User: How does this 77-residue minibinder sit on its target, an Immunity 22 family protein from Gammaproteobacteria?

Starting design: RERRERRRLYIAFQRLYFELRRYQSQVERGIVAPHPREDEVEALLREFRSNPDLSFEERAAIFERAREIFDEILAAQ

Target: MSDNKVHLWIGSNFLSEEDYMSYFELDYSTEGDIDDPNYKVRGFCRDLGIKWYDEDFIGIIPREENEVSLDILLEEAAIDEDEIKTVKAKCKSLGIKKANAMVWYADAELNIKPDSAISYNGLKYIGLFEGD

This is the structural model for those sequences.
């Protein structure tokens, strides 16, 4: 009954646009063969403890130039409006008052257990929420 | 509504970005030939992400231009 769920990451990252985006790239050098011994698990997948994610389900929202209020960032989140208050409370509990970066992943079937205590390219995992 | 249209645009843009990166990986590995207009696509994608003064319509136009050029690059293969 929760097929429309969205994972959410929020935080700050001021790397160059190339370096920021490269974190999310899969290793294309083995032509999609994730079982090839030369296939490298890197970046986002490495931090999640998985080999692969579906690029069609990720939302890597363009970063703001500076940290902004959560209200500004959350306008672009693919989560139900009724979840916004919960997301803001979770961000506060994680020490996030303002941020410039947000990523969401809209595939509840992805078997991941993100750790809210670690950094995902400067972002923290906020939770799994109802999608809009 | 405008929010959903912005989201669709951002998703389409990032998909184009990943398509370009896959193509460039193939160029680096010698599987396909480089194309002189790759730099133009990269510049448009960078402008889309990095220019804070763009309206939605301006972002959409940048995306459509980048998509058109990249499709020409692929067709030239």
């Amino acid at each position: 009954m929760s097929d429309n769920k969205v994972h959410l990451w929020i935080g700050s990252n001021f790397l160059s646009e190339e370096d920021y985006m490269s974190y999310f790239e899969l290793d294309y050098s083995t032509e999609g063969d994730i079982d090839d011994p030369n296939y490298k698990v890197r970046g986002f997948c490495r931090d999640l403890g998985i080999k692969w994610y579906d690029e069609d389900f990720i939302g890597i929202i363009p970063r703001e130039e500076n940290e902004v209020s959560l209200d500004i960032l959350l306008e672009e989140a693919a989560i139900d409006e009724d979840e916004i208050k919960t997301v803001k409370a979770k961000c506060k509990s994680l020490g996030i008052k303002k941020a410039n970066a947000m990523v969401w992943y809209a595939d509840a079937e992805l078997n991941i257990k993100p750790d809210s205590a670690i950094s995902y390219n400067g972002l923290k995992y906020i939770g799994l929420f109802e999608g809009d | 509504r405008e929010r959903r249209e912005r989201r669709r645009l951002y998703i389409a843009f990032q998909r184009l970005y990943f398509e370009l990166r896959r193509y460039q990986s193939q160029v680096e590995r010698g599987i396909v030939a480089p194309h002189p207009r790759e730099d133009e696509v990269e510049a448009l994608l960078r402008e889309f992400r990095s220019n804070p003064d763009l309206s939605f319509e301006e972002r959409a136009a940048i995306f459509e231009r980048a998509r058109e050029i990249f499709d020409e690059i692929l067709a030239a293969q």

Advisor: Every structure and binding outcome here is computed, not measured. The binder lays its first helix along an acidic surface, where Arg3, Arg6, Arg7, Arg15, Arg21, Arg22 and Arg29 form salt bridges. Between them, Tyr10, Ile11, Tyr17 and Phe18 supply packing, and Gln14 hydrogen-bonds to the target's backbone. From the second helix, Arg49 reaches target Glu17 and Met21.

Each variant edits the binder of the parent, meaning the best design so far.

User: Would changing arginine 3 to asparagine and glutamine 26 to histidine make it bind less well?

Advisor: Yes, it is predicted to bind less well. Arg3 hydrogen-bonds to the target backbone at Glu75 and Ala77 and pairs with target Asp132, whereas the short, neutral Asn3 only grazes Glu75. Position 26 makes little contact either way, so the loss probably comes from position 3.

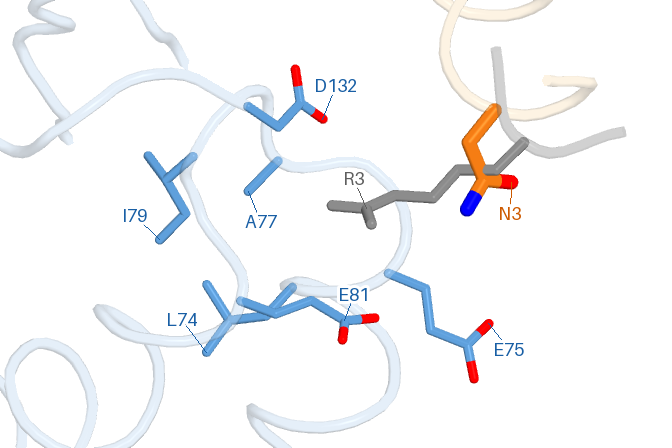
Arginine 3 (gray) to asparagine (orange), with target residues in blue, including Glu75, Ala77 and Asp132. The close-ups each come from a single predicted structure, whose polar contacts are dashed; only those that persist from model to model count as bonds in the text.

User: True or false: with glutamine 26 to arginine and arginine 49 to leucine, the variant binds less tightly than the parent.

Advisor: False; predicted binding is tighter. Gln26 hardly reaches target Glu31, but Arg26 forms a salt bridge with it. Leu49 still rests against target Glu17, though without the salt bridge or the Met21 contact, and binder Arg21 gains packing on target Tyr28. The new charge pair may explain the gain, but neither edit is tested alone. Both carry forward.

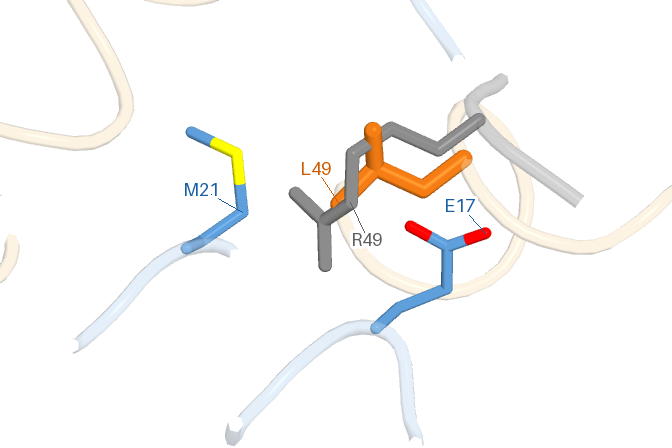
Arginine 49 to leucine, beside target Glu17 and Met21.

User: Is arginine 3 to lysine, with glutamate 42 to arginine, predicted to improve on this new parent?

Advisor: Yes, it is a predicted improvement, which the contacts don't explain. Lys3 keeps the packing and backbone hydrogen bond at target Glu75, and position 42 has no lasting target contact before or after. A more positive binder may simply suit this acidic surface. Both edits join the parent.

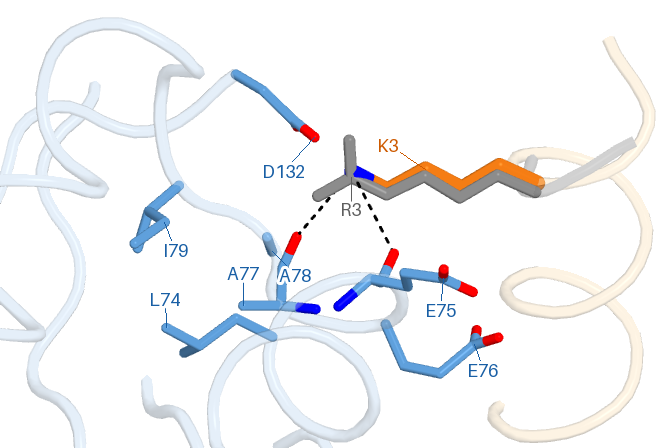
Arginine 3 to lysine, near target Glu75, Ala77 and Asp132.

User: Do tyrosine 10 to leucine and glutamine 14 to tyrosine leave affinity intact?

Advisor: No, predicted affinity drops. Leu10 keeps target Pro62 but loses Ile61. Gln14 hydrogen-bonds to the target backbone at both Ile58 and Ile60; Tyr14 packs against target Met21 and Ile60 but keeps only the Ile60 bond. An amide can donate and accept hydrogen bonds through separate atoms, which may fit this strand better.

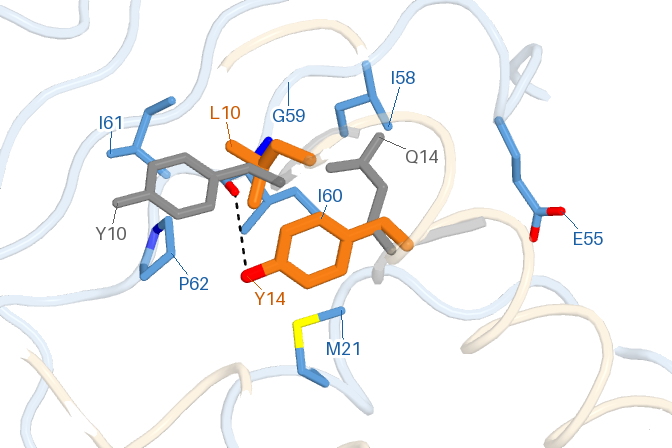
Glutamine 14 to tyrosine and tyrosine 10 to leucine, with target Met21 and Ile58 through Pro62.

User: Is binding impaired by tyrosine 10 to phenylalanine and arginine 21 to glutamate?

Advisor: Yes, severely, in the prediction. Arg21 forms a salt bridge with target Glu25 and lies against Tyr28, while Glu21 puts a negative charge beside that same glutamate. Repulsion is the likely cost, although Phe10 also loses contact with target Ile61.

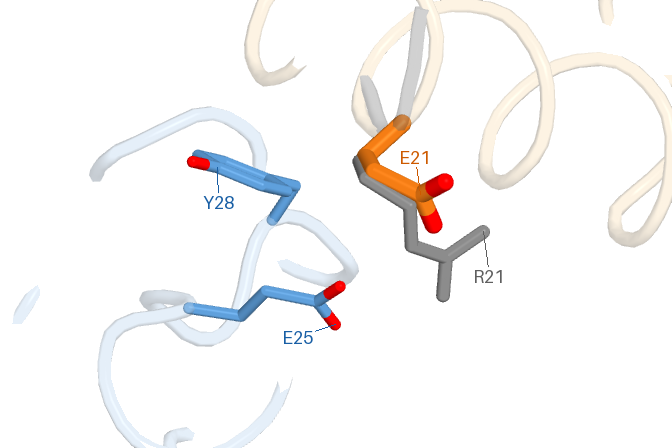
Arginine 21 to glutamate, beside target Glu25 and Tyr28.

User: Would a variant with lysine 3 to phenylalanine and arginine 29 to serine bind less well than the parent?

Advisor: Yes, it is expected to bind far less well. Phe3 touches target Glu75 but cannot replace lysine's hydrogen bond. Arg29 bonds to the target backbone at Tyr28 and Ser29 and pairs with Glu31, nearly all of which the small serine forfeits. Losing polar anchors at both ends of the helix could explain the size of the drop.

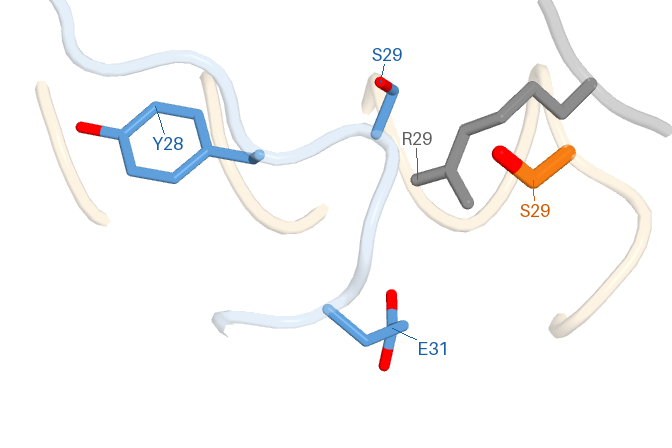
Arginine 29 to serine, with target Tyr28, Ser29 and Glu31.

User: Are arginine 21 to isoleucine and proline 52 to leucine predicted to be an improvement?

Advisor: No, a predicted step backward. Ile21 still lies against target Glu25 and Tyr28 but cannot form the salt bridge. In a binder loop, Leu52 meets target Glu64 and Glu65, where proline makes only glancing contact. That extra packing apparently fails to offset the missing charge.

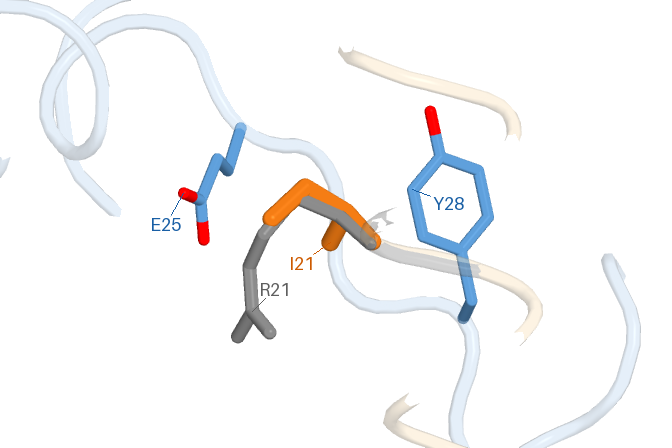
Arginine 21 to isoleucine, next to target Glu25 and Tyr28.

User: Is affinity intact after isoleucine 11 to valine and serine 50 to lysine?

Advisor: No, computed affinity falls. Val11 still contacts target Trp104, and Lys50, like serine, merely brushes target Glu17. The smaller valine may fill the space less well, and the binder also loses packing on target Ile61 and Glu31, but no cause is clear.

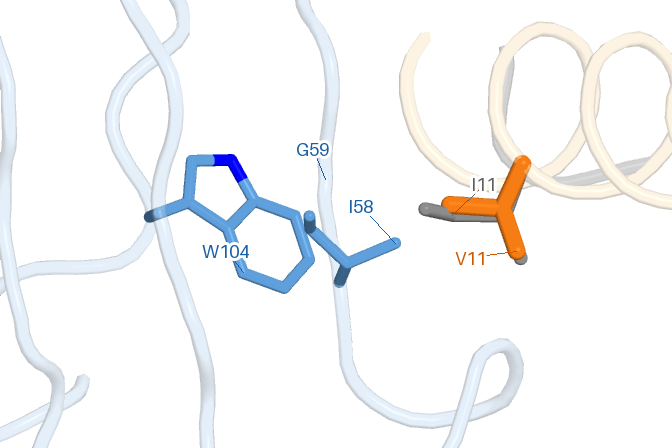
Isoleucine 11 to valine, with target Ile58, Gly59 and Trp104.

User: Is binding impaired by lysine 3 to arginine and isoleucine 11 to leucine?

Advisor: No, modelled binding is about the same, and the parent stays. Arg3 holds target Glu75 as lysine does, and Leu11 takes over the packing on target Trp104. Both edits conserve the side chain's chemistry. This hints that the earlier gain owes something to Arg42, though Leu11 clouds the comparison.

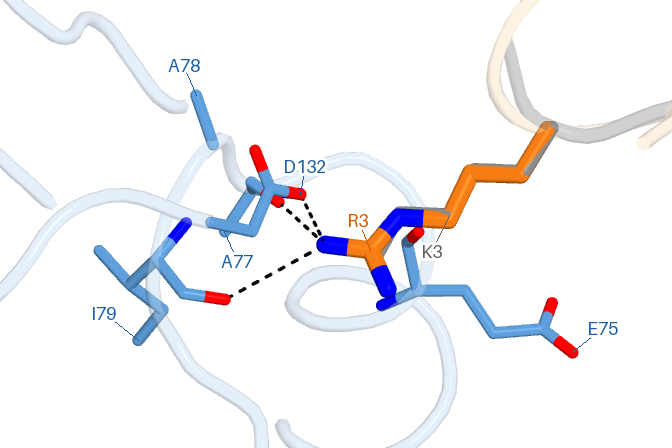
Lysine 3 to arginine, near target Glu75, Ala77 and Asp132.

User: Would arginine 6 to glutamate and tyrosine 10 to glutamate give weaker binding than the parent's?

Advisor: Yes, predicted binding is far weaker. In the parent, Arg6 pairs with target Glu76 and Tyr10 covers target Ile61 and Pro62. The variant cannot be placed reliably, so its contacts are unknown. Plausibly, one new carboxylate repels Glu76 and the other suits the nonpolar patch poorly.

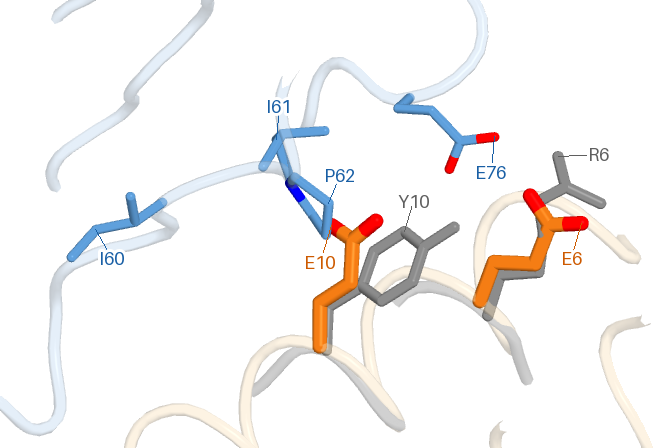
Tyrosine 10 to glutamate and arginine 6 to glutamate, overlaid on the parent's pose near target Ile61, Pro62 and Glu76.

User: True or false: tyrosine 10 to leucine with serine 25 to histidine loosens binding.

Advisor: False; predicted binding is roughly equal, and neither edit is kept. Position 10 shifts from target Ile61 and Pro62 to Gly59 and Ile60. His25 settles against target Tyr28, which serine scarcely reaches, perhaps offsetting hydrogen bonds lost elsewhere to target Ala77 and Glu25. Since leucine is tolerated here, Tyr14 looks the likelier culprit in its earlier pairing with Leu10.

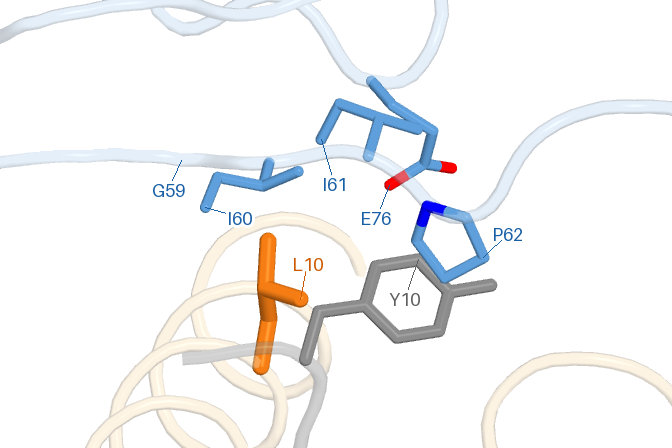
Tyrosine 10 to leucine, with target Gly59 through Pro62 and Glu76.

User: Do phenylalanine 18 to tryptophan and arginine 21 to phenylalanine improve on the parent?

Advisor: No, they are predicted to be a large step backward. Trp18 keeps the contacts with target Phe24, Glu25, Glu55 and Ile60 and adds Met21. Phe21 retains packing but loses the salt bridge to target Glu25, and binder Tyr17 loses its hydrogen bond there too. Stripping that carboxylate of partners is probably costly, though tryptophan's bulk may contribute.

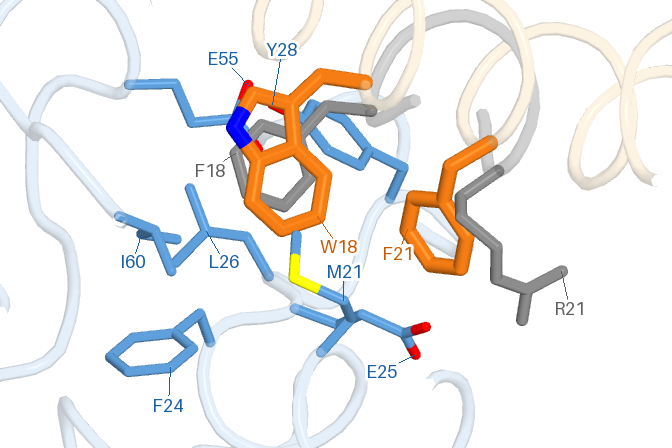
Phenylalanine 18 to tryptophan and arginine 21 to phenylalanine, amid target Met21, Phe24, Glu25, Tyr28, Glu55 and Ile60.

User: Do arginine 7 to lysine and serine 50 to arginine leave affinity intact?

Advisor: No, expected affinity drops sharply. Lys7 keeps the salt bridge to target Asp132 and the Ala78 contact, but loses the Ala77 backbone hydrogen bond and the packing on Trp104. Arg50 gains contact with target Glu17. This suggests that position 7 needs arginine's flat, branched guanidinium group as well as its charge.

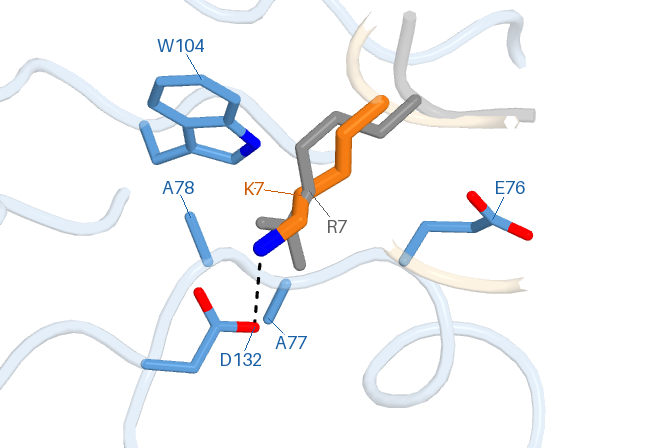
Arginine 7 to lysine, with target Ala77, Ala78, Trp104 and Asp132.

User: Is binding impaired by arginine 6 to histidine and arginine 21 to lysine?

Advisor: Yes, predicted binding is greatly impaired. His6 replaces the salt bridge to target Glu76 with a hydrogen bond and packing. Lys21 lies against target Glu25 and Tyr28 but, despite its charge, forms no salt bridge. Arginine's reach may matter at both sites, though their shares cannot be separated.

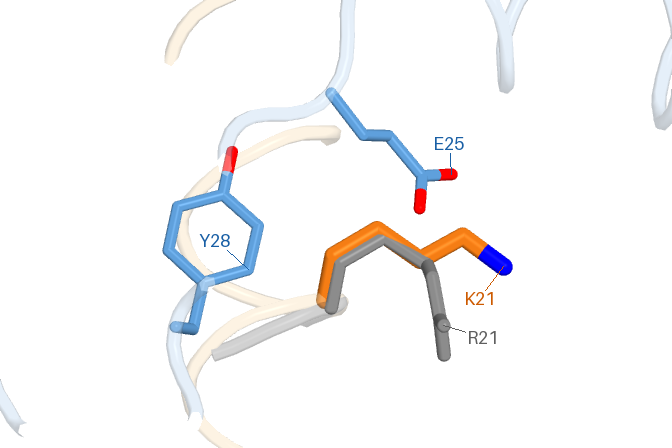
Arginine 21 to lysine, beside target Glu25 and Tyr28.

User: Would the variant with glutamine 14 to valine and serine 25 to methionine bind less well?

Advisor: Yes, less well, by prediction. Val14 touches target Ile58 and Ile60, but its side chain cannot hydrogen-bond to their backbone, and Met25 only skims target Glu25. As with tyrosine at position 14, packing seems a poor substitute for glutamine's two bonds.

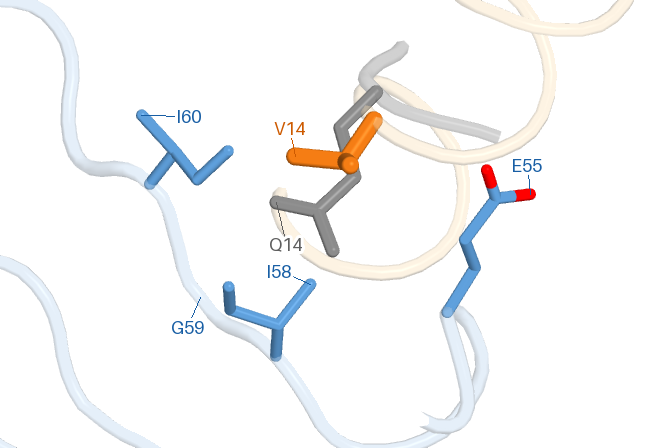
Glutamine 14 to valine, alongside target Ile58, Gly59 and Ile60.

User: True or false: isoleucine 11 to threonine with arginine 29 to valine binds less tightly than the parent.

Advisor: True, modelled binding is less tight. The smaller, more polar Thr11 loses its hold on target Trp104. Val29 still touches target Ser29 but gives up the backbone hydrogen bonds and the Glu31 salt bridge. Either loss could account for the decline.

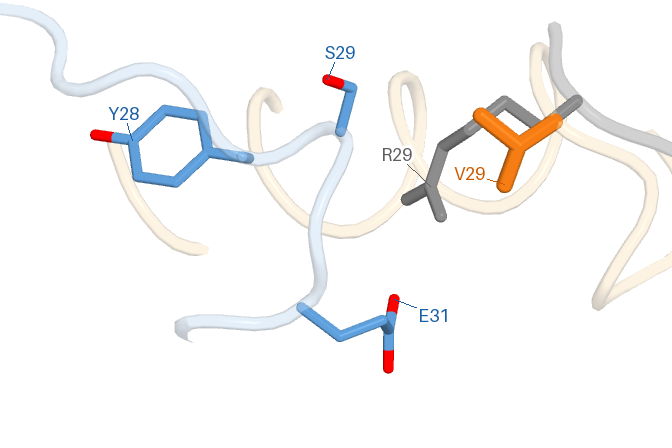
Arginine 29 to valine, near target Tyr28, Ser29 and Glu31.

User: Is arginine 7 to asparagine, with arginine 26 to alanine, predicted to be an improvement?

Advisor: No, the prediction is much worse. Asn7 makes only faint contacts, losing arginine's grip on target Ala77, Trp104 and Asp132. Ala26 has neither the length nor the charge to pair with target Glu31. Both losses probably count.

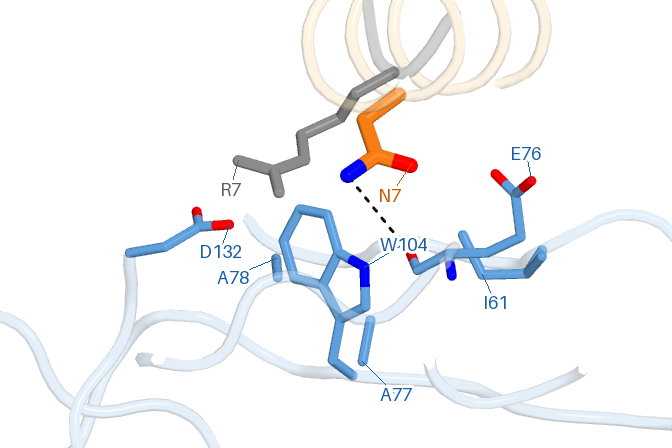
Arginine 7 to asparagine, with target Ala77, Ala78, Trp104 and Asp132.

User: Which design is best overall?

Advisor: It is the one carrying arginine 3 to lysine, glutamine 26 to arginine, glutamate 42 to arginine and arginine 49 to leucine. It is predicted to bind far better than the start, with a confidently modelled interface.

Final design: REKRERRRLYIAFQRLYFELRRYQSRVERGIVAPHPREDEVRALLREFLSNPDLSFEERAAIFERAREIFDEILAAQ

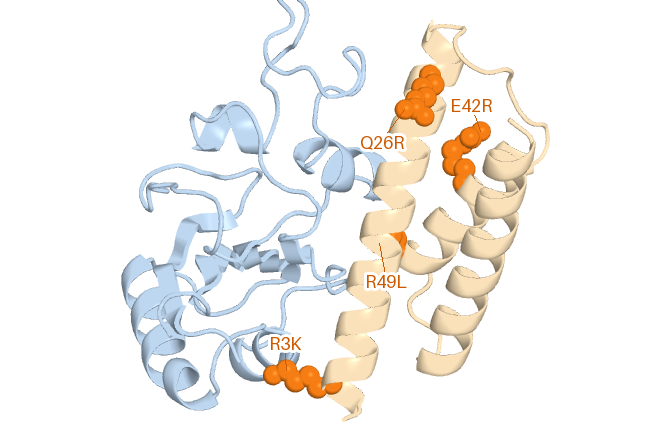
The whole final complex, with the target pale blue, the binder pale orange and side chains that differ from the start as orange spheres.

User: What does this target want from a binder?

Advisor: The predictions favor a positively charged helix with a nonpolar center, though paired edits make each position's role an inference. They favor arginine at binder positions 6, 7 and 21, facing target Glu76, Asp132 and Glu25 respectively, and at 26 and 29, facing Glu31. Either lysine or arginine at position 3 supplies the hydrogen bond to target Glu75. Binder Arg15, Tyr17 and Arg22 also make contacts but are untested.

In the center, they favor glutamine at 14 for the target's strand backbone, isoleucine or leucine at 11 against target Trp104, and keeping phenylalanine at 18. Position 10 suits tyrosine, with leucine tolerated in one pairing.

They argue against placing acidic residues opposite this surface, shortening the anchoring side chains, or trading the first helix's salt bridges and hydrogen bonds for hydrophobic packing. At positions 7 and 21, even lysine appears to be a poor replacement for arginine.